# A nanobody against 7,8-dihydroneopterin aldolase

An arginine on one of the target's helices stood out at this site, meeting an aspartate, a glutamate and a phenylalanine of the starting nanobody all at once. The target was 7,8-dihydroneopterin aldolase, a folate pathway enzyme, from unclassified Bacillota. Nothing was measured here: every structure and outcome was a computational prediction.

Target sequence: MDKIAINNISVFGYHGVLPSEQELGQEFQVSLVLGVDLSGLENDRLESVLDYRLAVDAVREIIQGSRCFLLETLAQRIARRLLSFPELQEVTVKVGKPHPPLPGVRGGVFVEIFRRQGEGLPCPEQLT

Starting nanobody: EVQLVESGGGTVQPGGSLRLSCEVSGTFFIILVGGWDRQAPGKQRELVATINYKDQTNYADSVKGRFAISRDKDKNTVYLEMNNLKPEDTAVYYCDVFYKDYGRNRGKESWGQGTQVTVSS

Here is the predicted structure of the unmutated complex.
Amino acid sequence: MDKIAINNISVFGYHGVLPSEQELGQEFQVSLVLGVDLSGLENDRLESVLDYRLAVDAVREIIQGSRCFLLETLAQRIARRLLSFPELQEVTVKVGKPHPPLPGVRGGVFVEIFRRQGEGLPCPEQLT
Amino acid sequence: EVQLVESGGGTVQPGGSLRLSCEVSGTFFIILVGGWDRQAPGKQRELVATINYKDQTNYADSVKGRFAISRDKDKNTVYLEMNNLKPEDTAVYYCDVFYKDYGRNRGKESWGQGTQVTVSS
Repeated sequence: MDKIAINNISVFGYHGVLPSEQELGQEFQVSLVLGVDLSGLENDRLESVLDYRLAVDAVREIIQGSRCFLLETLAQRIARRLLSFPELQEVTVKVGKPHPPLPGVRGGVFVEIFRRQGEGLPCPEQLT
Repeated sequence: EVQLVESGGGTVQPGGSLRLSCEVSGTFFIILVGGWDRQAPGKQRELVATINYKDQTNYADSVKGRFAISRDKDKNTVYLEMNNLKPEDTAVYYCDVFYKDYGRNRGKESWGQGTQVTVSS
């Protein structure tokens, strides 16, 4: 599977369970790995491939949109929106709070999920 | 910039049917993904169904087999046919579109103001 990686999309938002998160907001970082088929590229034209700027725009719209409590929910919303694009076969979404209001957490809190078009794959430890 | 007008909501008995419509108007745009979300009182907004510009569809597990999303490309309208409605389907339903804005050369999202669906026993 050919892949396009888009790293560290930074968007300010108000997601979280804590009142301080909902009132003051914080930076969210999103990284994407988009599973695409690049083998059919016939020429150097934007119309010949997925415009990955649409994926960045979709992330921005979701982070700036309706608030959620959980990073897991946010990650799932992003993945479902991206898999609505016909060009995407699979997506990895990593979304998190690089500077969460959690004492002692210096590296941030991130959730990473993997989703594939119409496929209920088992957990990787259980694959044959 | 686009405007969304939802219609077709209302009150029905369990097992009933409704058809929601979302007409999208504006200039210099194309809908890439259309869809419907819903929000019940005291609940988080959840995705119900989506349809893209190649007519590929996705559904929440809770509505699969009962709801059908469709679109009319010529009218820029997205439909949600809701069958075998249950009290759990009671919510405000919002049309949601992700579209390409050719004037600004970027993707954008817009939501309607919502339409109430009530399934009362």

That arginine was R81, with numbering sequential along each chain rather than by an antibody scheme. Each candidate added mutations to the best nanobody so far, the template, and was compared with it.

## The faces of the target's helices

The first candidate changed V to S at position 33, N to W at 58 and K to L at 100. It ranked better and became the template. In CDR1, V33 had rested against target S84 and F85, whereas serine hydrogen-bonded to S84. In CDR2, the previously unengaged position 58 now packed on target R80, as broad aromatic rings often do with arginine. Position 100 remained peripheral.

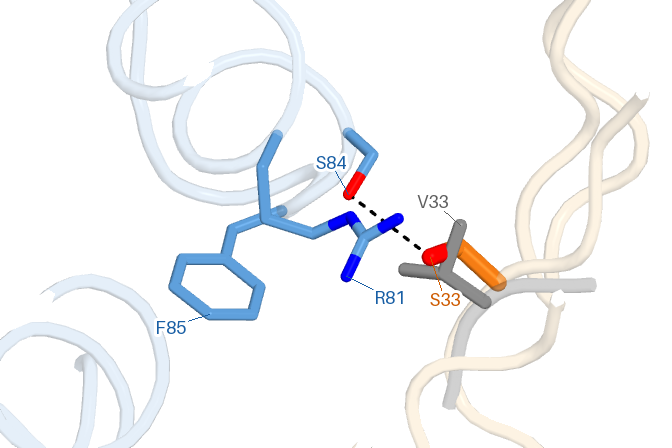
V to S at position 33 near target R81, S84 and F85, with the old side chain gray, the new one orange and target residues blue. In every panel, a dashed line is a polar contact in that particular model; a bond that most other predictions lack is treated as absent in the text.

I to R at position 30 and Y to G at 59 were expected to enhance affinity, and both were kept. The contacts offered little explanation: position 30 had no stable partner before or after, and G59 only grazed target L121. Elsewhere, binder R106 was no longer near the like-charged target R60.

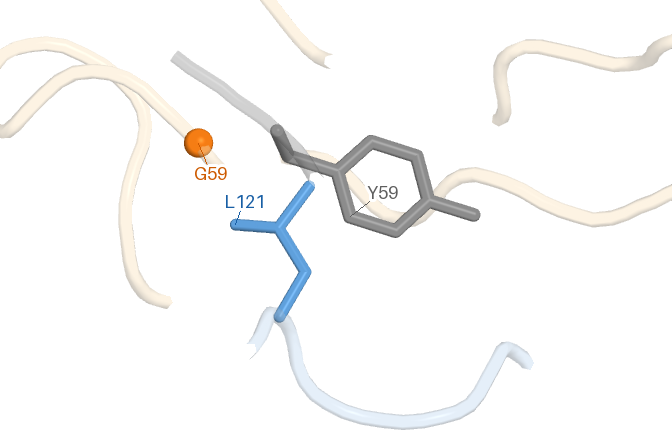
Y to G at position 59, beside target L121.

## CDR3 at the acidic patch

Combining L to V at position 32, T to S at 57, R to I at 106 and E to Y at 109 ranked far worse. Tyrosine packed on target A58, E61, I62 and R81, but the salt bridges from binder E109 to R81 and binder R106 to E61 vanished. Position 32 traded target L54 for F85, while 57 kept its hydrogen bond. Added packing may not have repaid these losses.

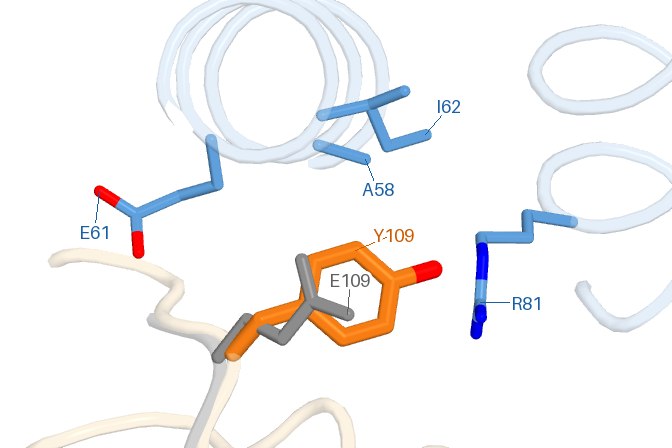
E to Y at position 109, with target A58, E61, I62 and R81.

With K to I at position 108 and E to I at 109, the ranking hardly moved, so the template stayed. Position 108 still just brushed target E61. I109 kept the backbone hydrogen bond to E61 and packed on it and I62. Removing the glutamate cost a salt bridge to target R81 but ended a like-charge encounter with E61, effects that perhaps cancelled.

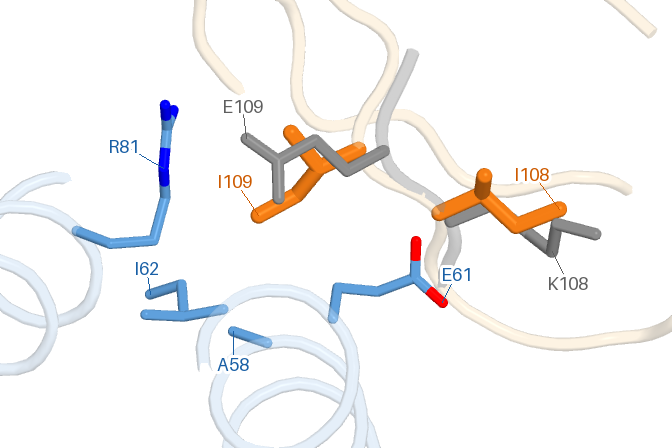
E to I at position 109 and K to I at 108, with target A58, E61, I62 and R81.

## Around target S84, P86 and L54

S to T at position 33 with K to Y at 54 was expected to reduce affinity sharply, and no reliable pose emerged. In the template, S33 bonded to target S84 and K54 lay against P86. Both replacements were bulkier, so either might have crowded this surface.

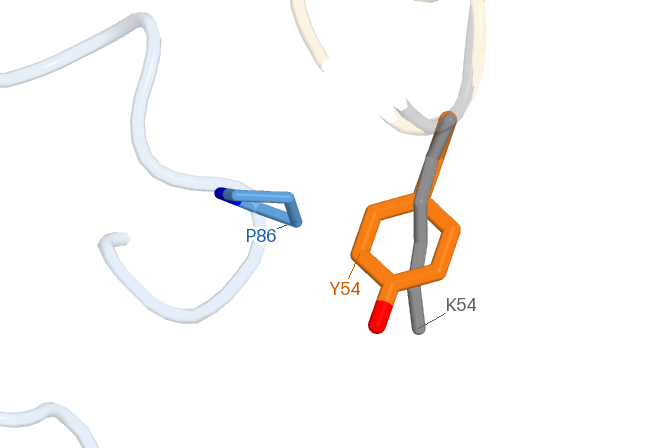
K to Y at position 54 near target P86, overlaid on the template's pose.

Another candidate took L to I at position 32, N to V at 52, W to E at 58 and R to Y at 106, and ranked much worse. The model could not place it with confidence. Valine lacked the amide through which N52 bonded to the backbone of target S84, but the template's contacts with target L54, R80 and E61 were also at stake.

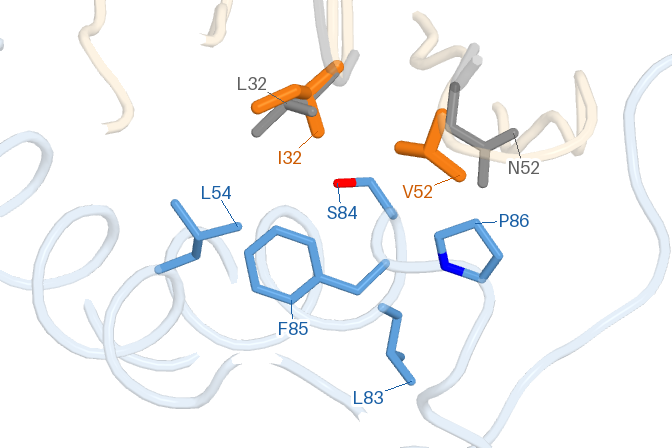
N to V at position 52 and L to I at 32 near target L54, S84 and P86, overlaid on the template's pose.

Y to D at position 53, N to W at 105, G to W at 107 and K to N at 108 also ranked far worse, without a dependable pose. Y53 had packed on target P86, while 105 and 108 made only glancing contacts. G107 had bonded through its backbone to target D57, a close approach that may have left little room for tryptophan.

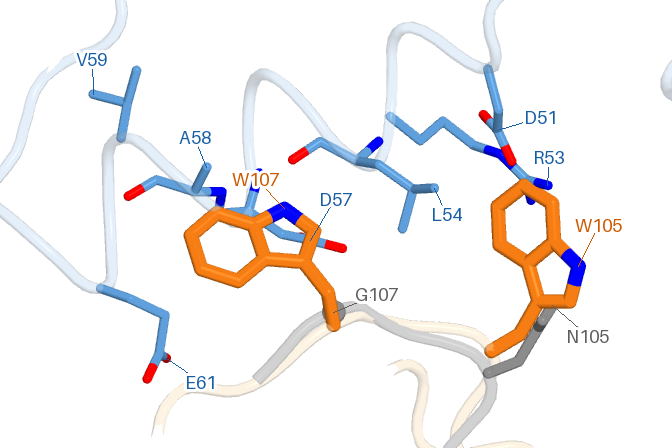
G to W at position 107 and N to W at 105 near target R53, L54 and D57, overlaid on the template's pose.

For N to L at position 52, W to L at 58 and G to Y at 107, the prediction was a large drop in affinity. The pose was again uncertain. These mutations removed the amide facing target S84 and the ring on R80, and added bulk beside D57; any could have mattered.

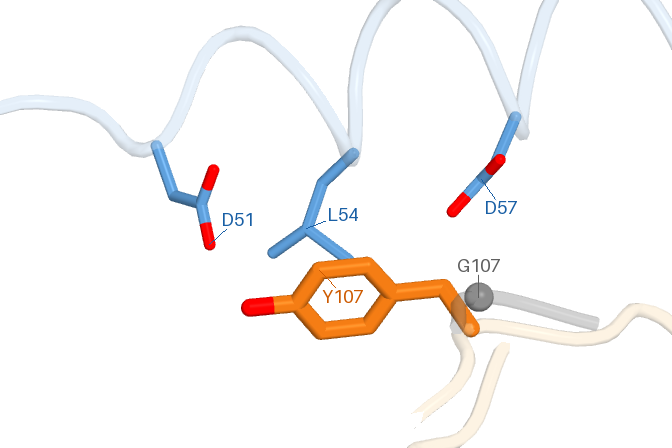
G to Y at position 107 near target D51, L54 and D57, overlaid on the template's pose.

## Target R80 and E61

A candidate carrying W to E at position 58, N to R at 105 and R to K at 106 ranked far worse. The nanobody shifted, and E58 lay against target L121 instead of R80, despite the latter's opposite charge. K106 did not reproduce arginine's salt bridge to target E61, and position 105 lost its faint touch on target R53. Complementary charges evidently did not guarantee pairing.

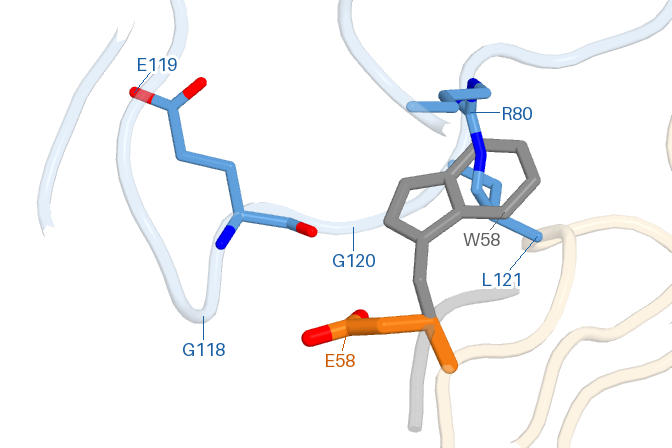
W to E at position 58, with target R80, E119, G120 and L121.

G to M at position 34, Q to G at 56, K to R at 108 and E to L at 109 together ranked better, giving a new template. R108 formed a salt bridge with target E61, which lysine had only skimmed. L109 gave up the bridge to target R81 but kept the backbone bond and packing on E61, without the charge repulsion. Position 56 lost its contact with target P86, and 34 had no steady partner either way. The improved charge match at E61 was a plausible cause, though not isolated.

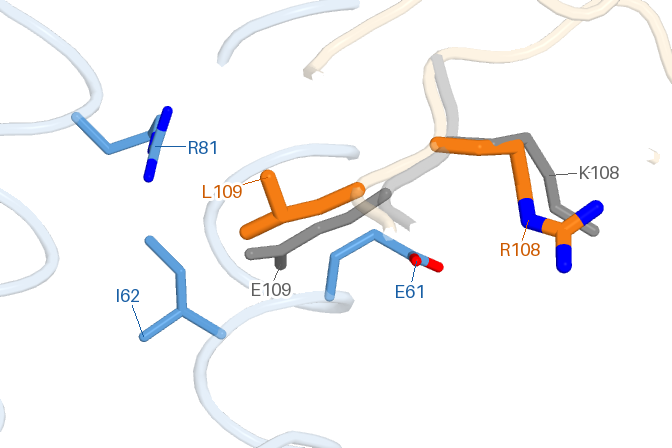
E to L at position 109 and K to R at 108, with target E61, I62 and R81.

## The hydrophobic patch at target A58 and F85

F to Y at position 98 plus R to T at 108 left expected affinity about the same, and neither was adopted. F98 had packed on target L54, A58 and F85. Tyrosine still packed on the latter two and added hydrogen bonds to the L54 and A58 backbone, possibly offsetting the salt bridge to target E61 that threonine lost.

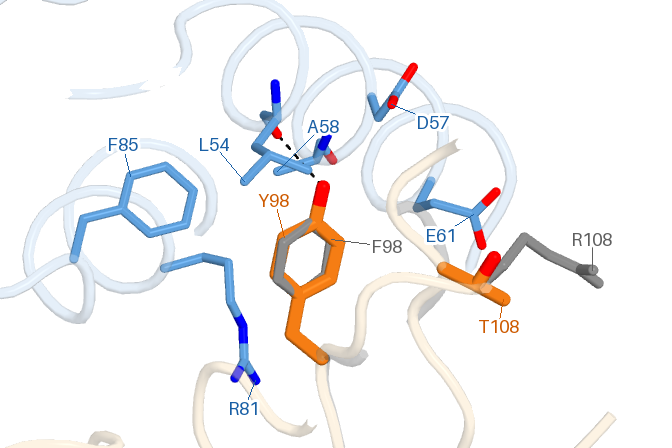
F to Y at position 98 and R to T at 108, with target L54, A58, E61 and F85.

Paired with G to H at position 107, F to Y at 98 ranked far worse. Y98 made the same contacts as in the previous candidate, which cast suspicion on the histidine. H107 kept glycine's backbone bond to target D57, added another hydrogen bond and packed on R53, L54 and D57. Yet binder S33 lost its bond to target S84, suggesting that the bulk disturbed the fit elsewhere.

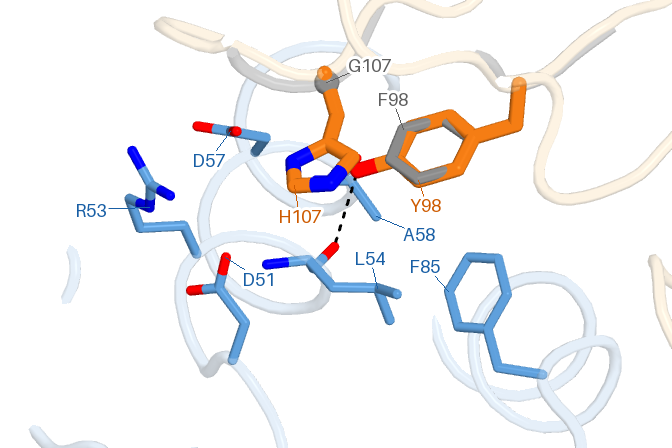
F to Y at position 98 and G to H at 107, with target R53, L54, D57, A58 and F85.

## The edges of the site

S to Y at position 33 and G to N at 107 were expected to reduce affinity greatly. No convincing pose was found. Both enlarged small residues that had hydrogen-bonded to the target, at S84 and D57 respectively, so crowding was a reasonable guess.

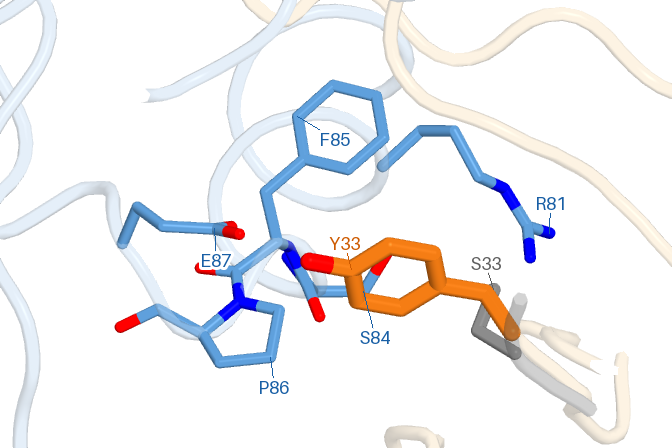
S to Y at position 33 near target R81, S84 and F85, overlaid on the template's pose.

Changing N to D at position 52, G to R at 59, L to H at 100 and R to T at 108 ranked much worse. D52 still packed on target P86 but lost the bond to the S84 backbone, perhaps because aspartate lacks asparagine's hydrogen-bond donor. The salt bridge to target E61 disappeared, and positions 59 and 100 lost their light contacts. Binder T57, A68 and I69 also let go of target L121 and L127.

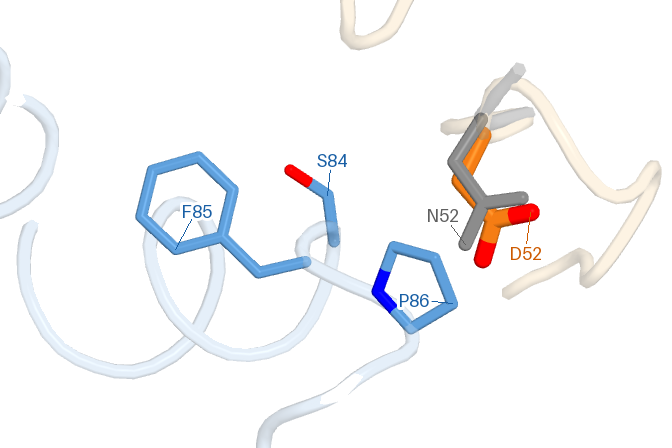
N to D at position 52, with target S84, F85 and P86.

F to L at position 98 with R to Y at 108 ranked far worse and could not be placed reliably. Leucine may have covered target L54, A58 and F85 less well than a ring. Losing the charge facing target E61 seemed an insufficient explanation, since threonine at 108 had been tolerated alongside Y98.

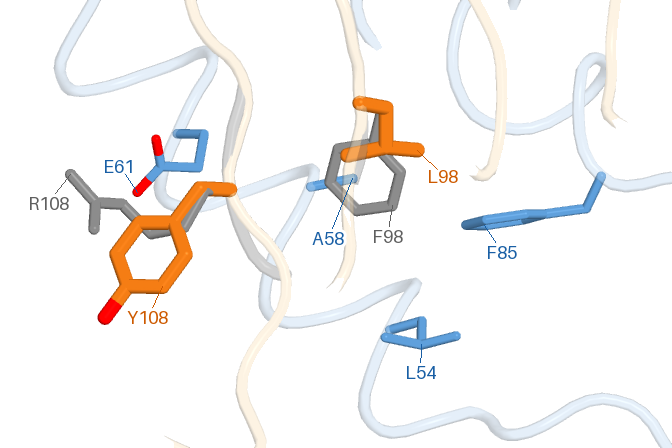
F to L at position 98 and R to Y at 108 near target L54, A58, E61 and F85, overlaid on the template's pose.

N to A at position 52 and T to R at 57 brought a steep fall in expected affinity. R57 replaced threonine's bond to the target L121 backbone with a backbone bond to G120, and packed on G120, L121 and C123. Alanine left target P86 and merely packed on S84, without asparagine's hydrogen bond. Binder Y53 lost target P86 and E87, so CDR2 may have loosened there.

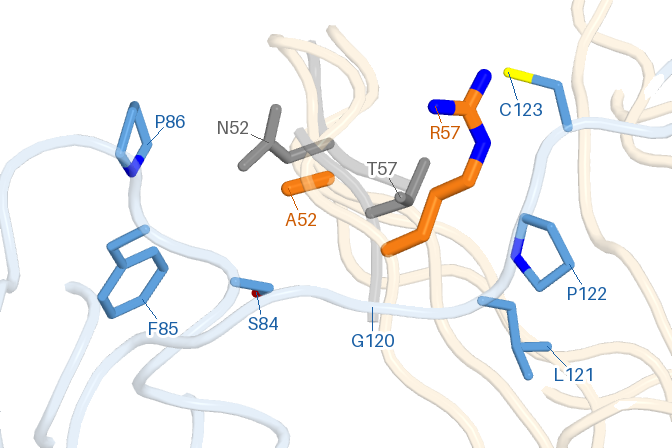
T to R at position 57 and N to A at 52, with target S84, P86, G120, L121 and C123.

## What the target wanted

The best design combined the first two candidates' mutations with M34, G56, R108 and L109. It ranked far better than the start, with a confidently predicted interface.

Final nanobody: EVQLVESGGGTVQPGGSLRLSCEVSGTFFRILSMGWDRQAPGKQRELVATINYKDGTWGADSVKGRFAISRDKDKNTVYLEMNNLKPEDTAVYYCDVFYLDYGRNRGRLSWGQGTQVTVSS

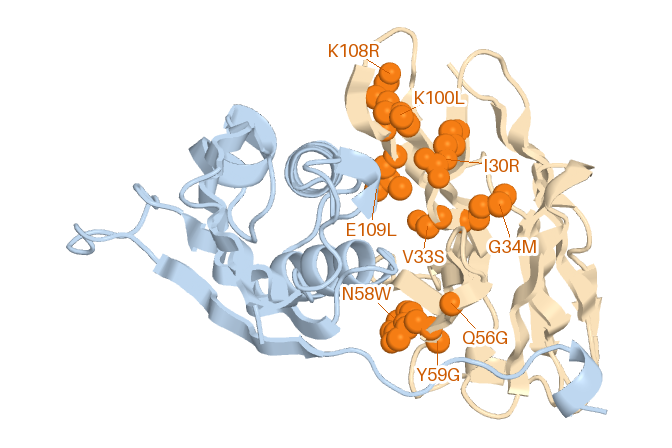
The final complex, with the target pale blue, the nanobody pale orange and side chains that differ from the start as orange spheres.

Because mutations came in groups, single-position preferences remained inferences. In CDR3, the predictions favored an aromatic ring at 98 against target A58 and F85, glycine at 107 beside D57, and arginine at 108 with leucine at 109 against E61. Binder D96, never varied, paired with target R81.

In CDR1 and CDR2, they favored leucine at 32 on target L54, small polar S33 and N52 bonding to S84, Y53 and K54 on P86, T57 bonding to L121, and tryptophan at 58 on R80. Framework residues added packing around target F69 and P124.

The predictions argued against enlarging binder positions 33 or 107 and against replacing N52, W58 or R106: every candidate that did so ranked far worse, even when it gained contacts.